# Tuning a minibinder against a Psittacicella 8-oxo-dGTP diphosphatase

The target was an 8-oxo-dGTP diphosphatase from Psittacicella, a type of enzyme that clears away oxidized nucleotides. Its binding site spanned strands, helices and loops, with a hydrophobic patch bordered by charged and polar side chains.

Target sequence: MEGLPQKLENIFTNSSLSQSATSLEEQHINVVDGANPFLSQEELDNIPDHQIRHVVCGVIFNEYGQVLVSRRRAGVEYANSLEFPGGKVEHHETHEQALLREFEEEVGITVANFKPIYDQRVNGSSEPFHIYFYLIKDFFGQPYGAEGQDVFWLNVDEIDYNRFPPATQLLIQNFILTNEYLNDIYRR

Starting minibinder, 66 residues: SDREEDMLIFARAFAAAQLRKLLEKYGVSDPDKIKRELREALIEGGFANQADKAFELTYTALVDDQ

Predicted complex (target, then binder):
């Protein structure tokens, strides 16, 4: 490591992560309080669009090829799990308005030039939801945990996809670790 | 095209990860070997059409601009 350029030191330094949360992988789909029944994919897909929670998340890469992630705080369900920043779509906004608002609120940046790349319906911990992932090509400002969450840049070879929710695991496996799903999404 | 631009974004992320592994393994003492193996990894990873540009952008940003 000595003798490396300073940009390369940033890559190695920014790659440090807690590795203690690997036990979450088997709980992501099935961590459900007794108040929210587990639904099959067919049942999820049959929920009327106006009766399911809509969630947006964004994927941003920096100039070093690192992806922006956040870590959930301790003391809640899925503690130490990783997420792409985002949140619930509110009643009177579009998905794109929600993406803009959530990134300003949580990350302190203004995002731009973004498009949806993947969506899925999943069982959540308290209710089913329909999650939409956006590729974000531009942003303004320096990301930080504007709500006190840990927000950081992660090298894609250090992603332990088991630390993410199952819907996000499919995105990571198909878009970040391989290019296989890109051919499918551009056929839709 | 929009598709090629998007694929280059992902190819750069893949390339940066591979470059990091190669530099950890071989250091900077043989830059020609690093360049060759990074290009081969991009092709094997399914980024053959983006390999030259992703390699140039990644290597320049992480190694040559130091």
């Amino acid at each position: 490591m000595e003798g490396l350029p300073q940009k390369l030191e940033n890559i190695f330094t920014n790659s440090s992560l807690s590795q203690s949360a690997t036990s979450l992988e088997e709980q992501h789909i099935n961590v459900v309080d007794g108040a929210n029944p587990f639904l099959s994919q067919e049942e999820l897909d049959n929920i009327p669009d106006h009766q399911i929670r809509h969630v947006v998340c964004g994927v941003i890469f920096n100039e070093y090829g690192q992806v922006l992630v956040s870590r959930r705080r301790a003391g809640v369900e899925y503690a130490n799990s990783l997420e792409f920043p985002g949140g619930k779509v509110e009643h009177h906004e579009t998905h794109e308005q929600a993406l803009l608002r959530e990134f300003e609120e949580e990350v302190g940046i203004t995002v731009a030039n973004f498009k949806p790349i993947y969506d899925q319906r999943v069982n959540g911990s308290s209710e089913p939801f329909h999650i939409y992932f956006y590729l974000i090509k531009d942003f303004f400002g320096q990301p930080y945990g504007a709500e006190g969450q840990d927000v950081f840049w992660l090298n894609v070879d250090e992603i332990d996809y088991n630390r993410f929710p199952p819907a996000t695991q499919l995105l990571i496996q198909n878009f970040i670790l391989t290019n296989e799903y890109l051919n499918d999404i551009y056929r839709r | 095209s929009d598709r090629e631009e998007d694929m280059l974004i992902f190819a750069r992320a893949f390339a940066a990860a591979q470059l990091r592994k190669l530099l950890e393994k071989y250091g900077v003492s043989d830059p020609d070997k690093i360049k060759r193996e990074l290009r081969e990894a991009l092709i094997e990873g399914g980024f053959a059409n983006q390999a030259d540009k992703a390699f140039e952008l990644t290597y320049t940003a992480l190694v040559d601009d130091q």

Every structure and binding effect here was computed, not measured. Each mutant was made from, and compared with, the best design so far, called the reference.

## Mutant 1

The R20->N + L62->Y mutant was predicted to bind less tightly than the reference. In the binder's first helix, R20 had formed salt bridges with target D157 and E158, while L62, in the third, leaned on target Y64. Asparagine lacks arginine's reach and charge, a plausible cost, though the mutant could not be placed reliably.

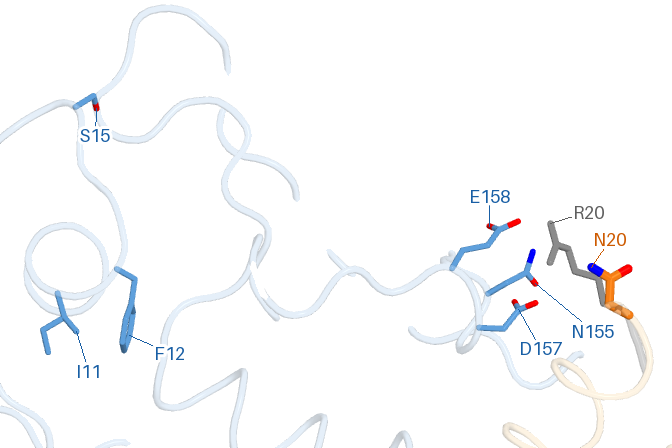
R20->N near target D157 and E158, with the old side chain gray, the new one orange and target residues blue. In every panel, a dashed line is a polar contact in that particular model; a bond that most other predictions lack is treated as absent in the text.

## Mutant 2

R20->W + V28->R + A61->E looked like a worse binder than the reference in the model. Binder V28 and A61 had only grazed target L4 and K7, so suspicion fell on position 20, where tryptophan cannot form salt bridges. The new contacts were uncertain.

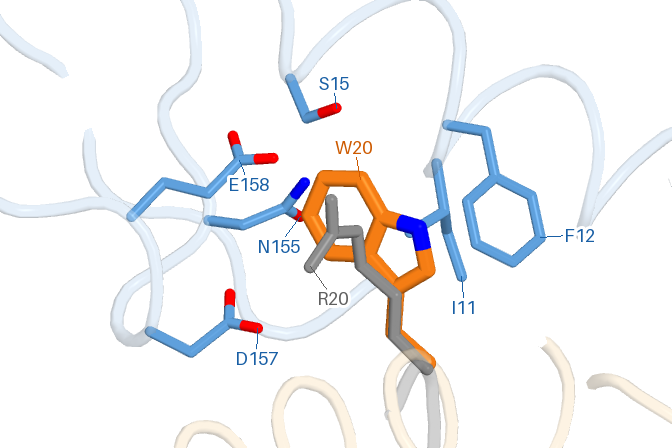
R20->W, overlaid on the reference pose, near target F12, D157 and E158.

## Mutant 3

Swapping in E5->Y + R20->W left a far weaker predicted binder, with no dependable pose. Binder E5 had merely brushed target K137. R20 had rested against target I11 and F12 as well as the acids, but a large aromatic ring apparently offered no rescue there.

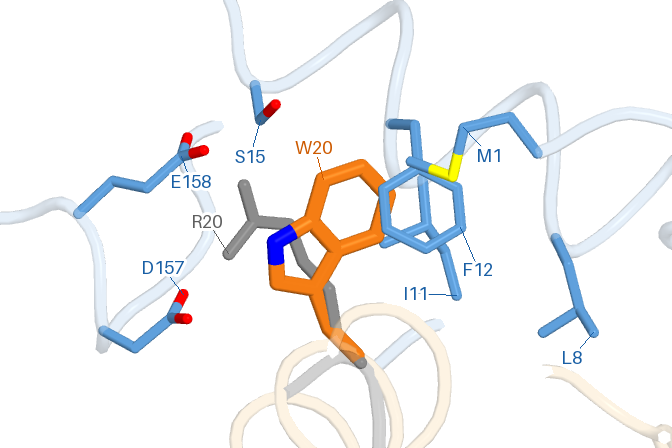
R20->W, overlaid on the reference pose, beside target I11, F12 and D157.

## Mutant 4

The complex with D6->Y + F10->A was computed to be far looser than the reference's, and its geometry was unclear. Binder D6 had paired with target K115 and K137 and hydrogen-bonded to Y186. Binder F10 had nestled among target F61, I117, L135, F175 and L182. Losing either the charge or the hydrophobic bulk could explain the drop.

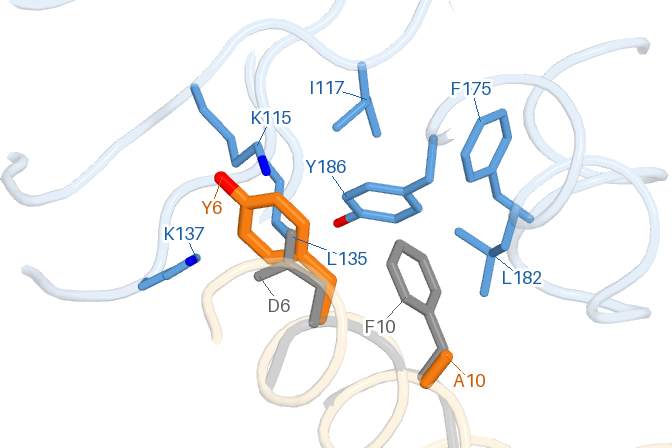
D6->Y + F10->A, overlaid on the reference pose, near target K115, K137 and L182.

## Mutant 5

I9->L + R12->E + A17->S looked like a far worse binder computationally. Binder I9 had touched target F61, L135 and K137, and binder A17 target D157. Binder R12 had skimmed target E63, so reversing its charge may have caused repulsion, but no trustworthy pose showed this.

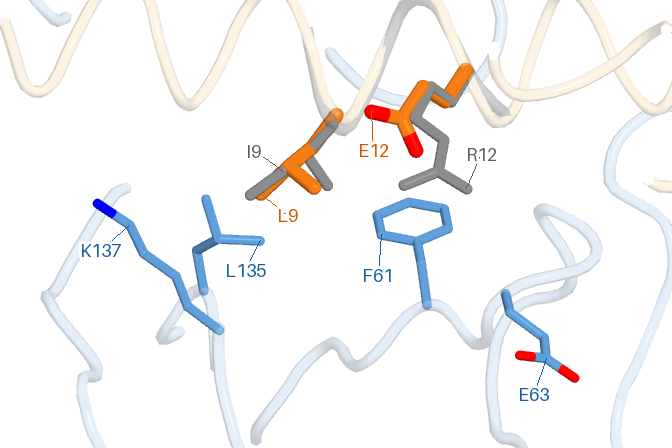
I9->L + R12->E, overlaid on the reference pose, with target F61, E63, L135 and K137.

## Mutant 6

Introducing E5->W + A61->D + L62->V weakened predicted binding and left the pose unresolved. Of these binder positions, only L62 had made substantial contact, with target Y64. Valine is shorter and less comfortable in helices, although the other mutations may have mattered too.

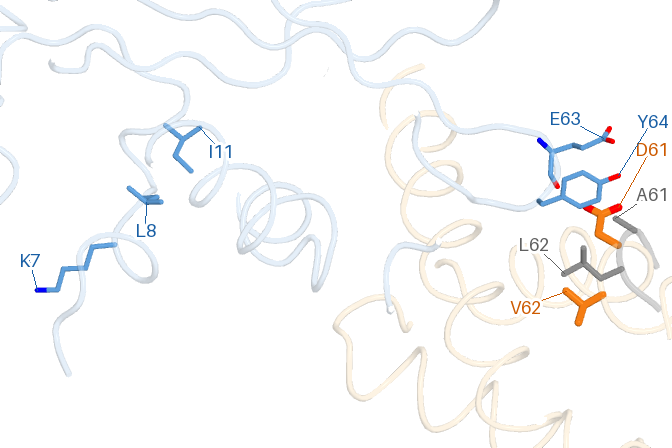
L62->V + A61->D near target K7, E63 and Y64.

## Mutant 7

The D6->F + A17->K + F47->S mutant was predicted to bind far less tightly, with no clear placement. Phenylalanine could not replace D6's salt bridges to the target lysines. Lysine also added bulk where binder A17 had met target D157, and serine removed the ring that had lain against target N179.

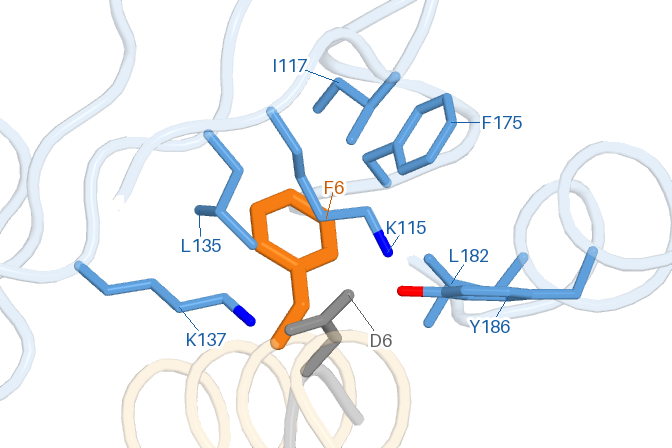
D6->F, overlaid on the reference pose, near target K115, K137 and Y186.

## Mutant 8

D6->G + Q66->R looked far worse than the reference in the prediction, which settled on no reliable arrangement. The binder's terminal Q66 had contacted target P5 and Q6. Glycine at binder position 6 seemed the likelier problem, since it removes the acid facing target K115 and K137 and tends to loosen helices.

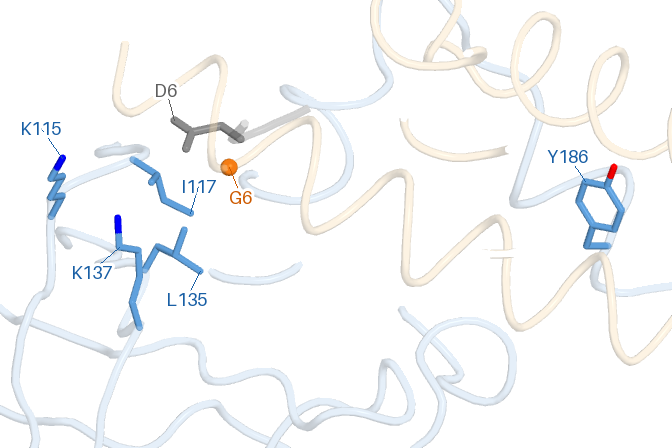
D6->G beside target K115, K137 and Y186.

## Mutant 9

Swapping in A16->Y + R20->H + G45->S gave a weaker modelled binder in a shifted pose. Binder Y16 pressed against target Y64, which alanine had only grazed, and S45 stayed marginal at target N179. H20 kept no stable contact, suggesting that the added packing could not repay the lost salt bridges.

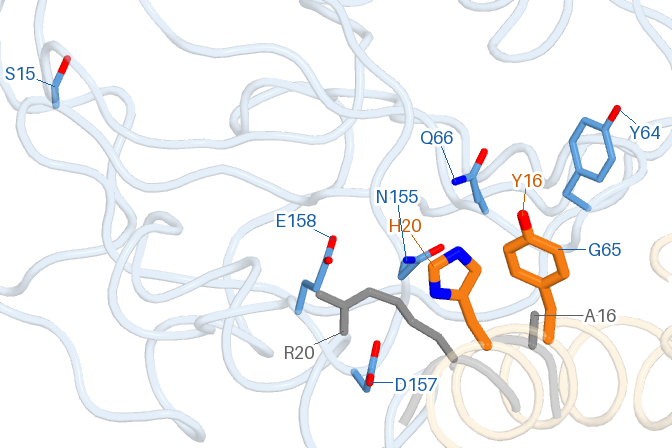
R20->H + A16->Y with target Y64, D157 and E158.

## Mutant 10

The complex with F10->V + G46->H + L62->D was predicted to be less tight. Valine probably underfilled F10's hydrophobic patch, and aspartate put a charge where leucine had met target Y64. Binder G46 had made a backbone hydrogen bond to target N179, but the new pose was too uncertain to show its fate.

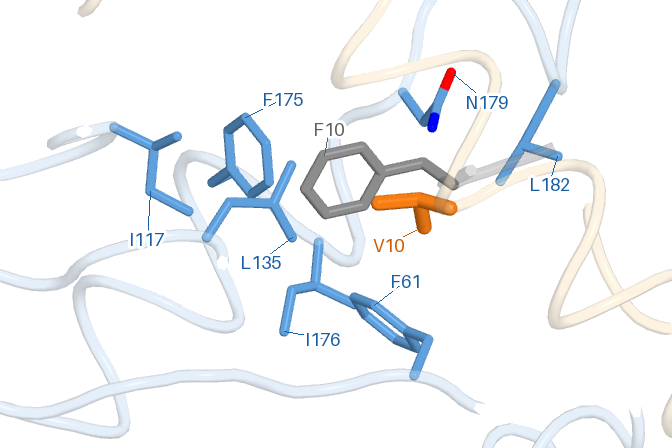
F10->V among target F61, L135, F175 and L182.

## Mutant 11

D2->E + R3->P + A13->V + F47->T looked like a better binder in the model and became the reference. Binder V13 kept alanine's contact with target F61 and reached V156, a good hydrophobic match. As the pose shifted, binder R20 gained hydrogen bonds to the backbone of target Y64 and G65.

There were losses too. Binder E2 lacked D2's salt bridge to target K115, and neither P3 nor T47 held a steady contact. V13 was a plausible source of the gain, but was never tested alone.

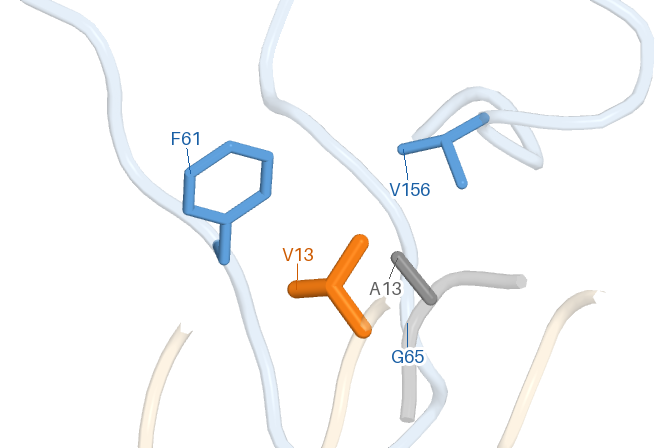
A13->V with target F61, G65 and V156.

## Mutant 12

Adding G45->L + F55->V strengthened predicted binding, and both mutations were carried forward. In the binder's second helix, L45 reached target N179, where glycine had made no lasting contact. Position 55 engaged the target neither before nor after, so any effect there was presumably indirect.

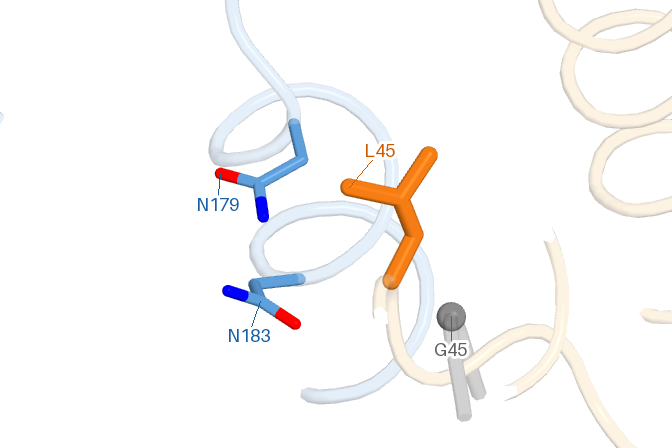
G45->L near target N179 and N183.

## Mutant 13

The M7->V + F10->W + L45->N mutant was predicted to bind about as tightly as the reference, which stayed in place. Binder W10 kept target F61, Y181 and L182, trading L135 for I117 and I176. Binder N45 added hydrogen bonds to target N179, while V7 loosened methionine's contact with target Y186. Gains and losses may have cancelled.

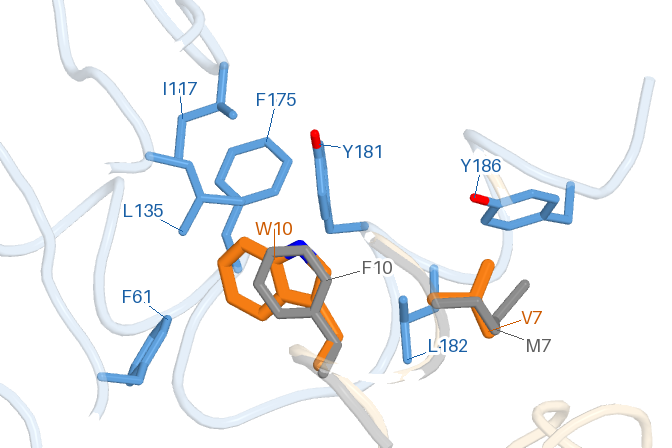
F10->W + M7->V among target F61, I117, L182 and Y186.

## Mutant 14

P3->R + L45->G + T47->F looked like a better binder computationally and became the reference, restoring three starting residues. Where proline had skimmed target I185, binder R3 lay along target Y186 and hydrogen-bonded to its backbone. Binder F47 covered target N179 and L182, whereas threonine had scarcely reached L182. Binder G45 exchanged leucine's packing for a backbone hydrogen bond to target N179.

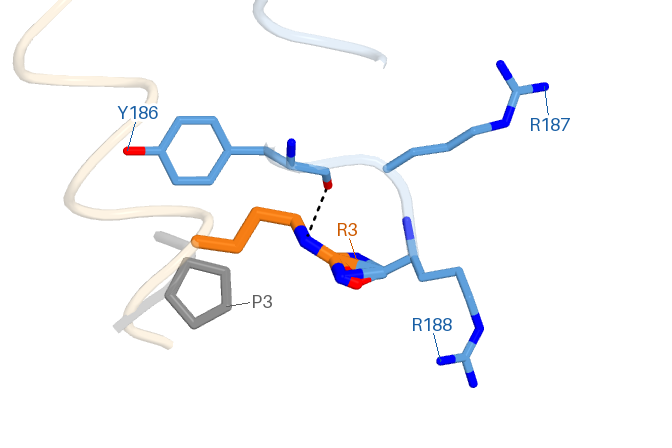
P3->R beside target Y186, R187 and R188.

## Mutant 15

Swapping in I9->L + A17->V + F47->N + Q66->S left a far weaker predicted binder. Binder N47 lost the ring's contacts with target N179 and L182, and L9 met target L135 instead of K137. Binder V17 still touched target D157, while S66 gave up a faint contact with target Y64. The pose moved, costing binder R3 and R20 hydrogen bonds, so the damage was probably distributed.

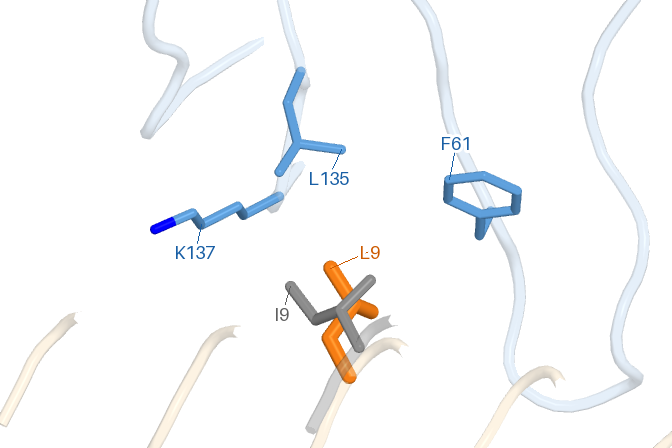
I9->L with target F61, L135 and K137.

## Mutant 16

The complex with R3->D + A16->V + G45->L was computed to be far less tight. Binder D3 still touched target Y186 but lost the hydrogen bond, while L45 kept the backbone bond to target N179. Binder V16 settled against target G65 and V156, and R20 lost its bonds to the backbone of target Y64 and G65, perhaps crowded out by the valine.

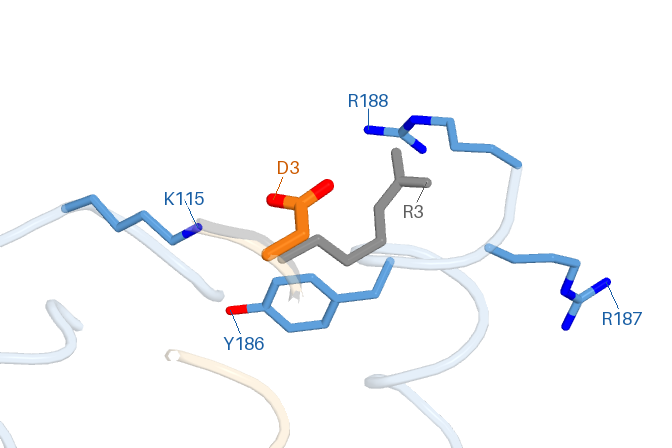
R3->D near target K115, Y186 and R187.

## Mutant 17

D6->G + R20->A looked like a far worse binder in the model, which found no convincing pose. The mutations stripped the acid paired with target K115 and K137 and the arginine that engaged target Y64, G65, N155 and D157. The first helix had probably lost its main polar anchors.

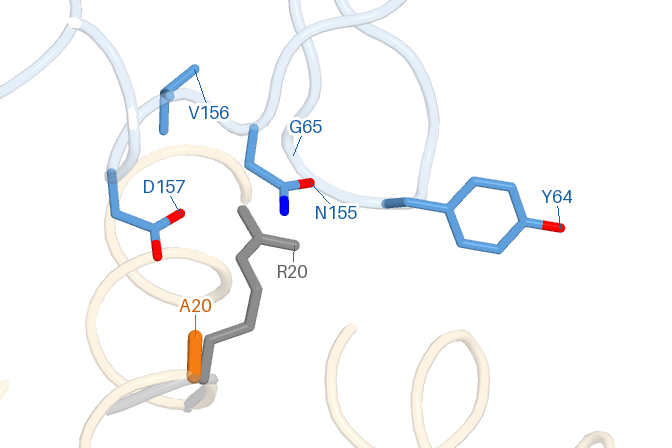
R20->A, overlaid on the reference pose, near target Y64, G65, N155 and D157.

## Mutant 18

Introducing A16->Y + Q66->F greatly weakened predicted binding, although both positions gained contacts. Binder Y16 met target I11, E63 and Y64 and hydrogen-bonded to E63's backbone, while binder F66 reached target P5. However, binder R20 traded its bonds to target Y64 and G65 for packing against I11 and F12. Bulk at position 16 may again have displaced it.

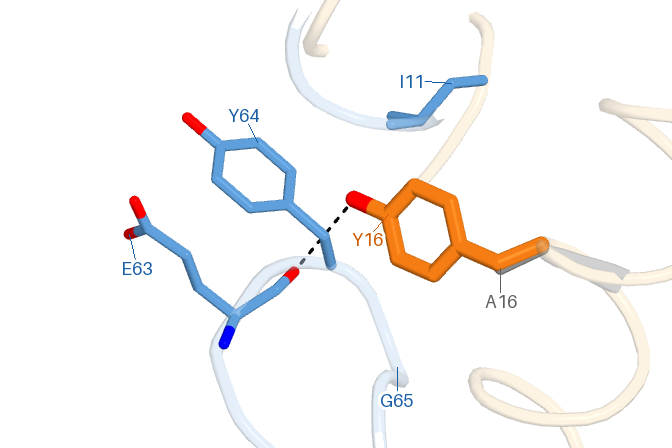
A16->Y near target I11, E63, Y64 and G65, with the old binder overlaid on the new pose.

## What this target wants from a binder

The best design was mutant 14: SEREEDMLIFARVFAAAQLRKLLEKYGVSDPDKIKRELREALIEGGFANQADKAVELTYTALVDDQ

It differed from the start by D2->E + A13->V + F55->V and was predicted to bind far better, with a confidently modelled interface.

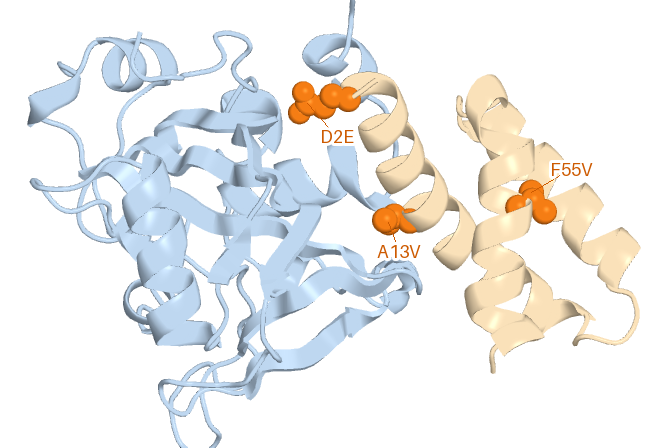
The final complex, with the target pale blue, the binder pale orange and side chains changed from the start as orange spheres.

The predictions favored a first helix with a hydrophobic middle between charged anchors. At one end, binder E2 and D6 paired with target K115 and K137, and binder R3 held target Y186. In the middle, an aromatic at position 10 and valine at 13 covered the patch around target F61. Further along, binder R20 linked target D157 and N155 with the backbone of Y64 and G65. Binder G45 and F47 added support around target N179, as did binder A61 and L62 at target Y64.

The predictions disfavored replacing binder D6 or R20, shrinking F10, changing L62 or enlarging A16. Because mutations always came in groups, these preferences remain inferences. Extra contacts did not improve predicted binding when they came at the expense of R20's polar network.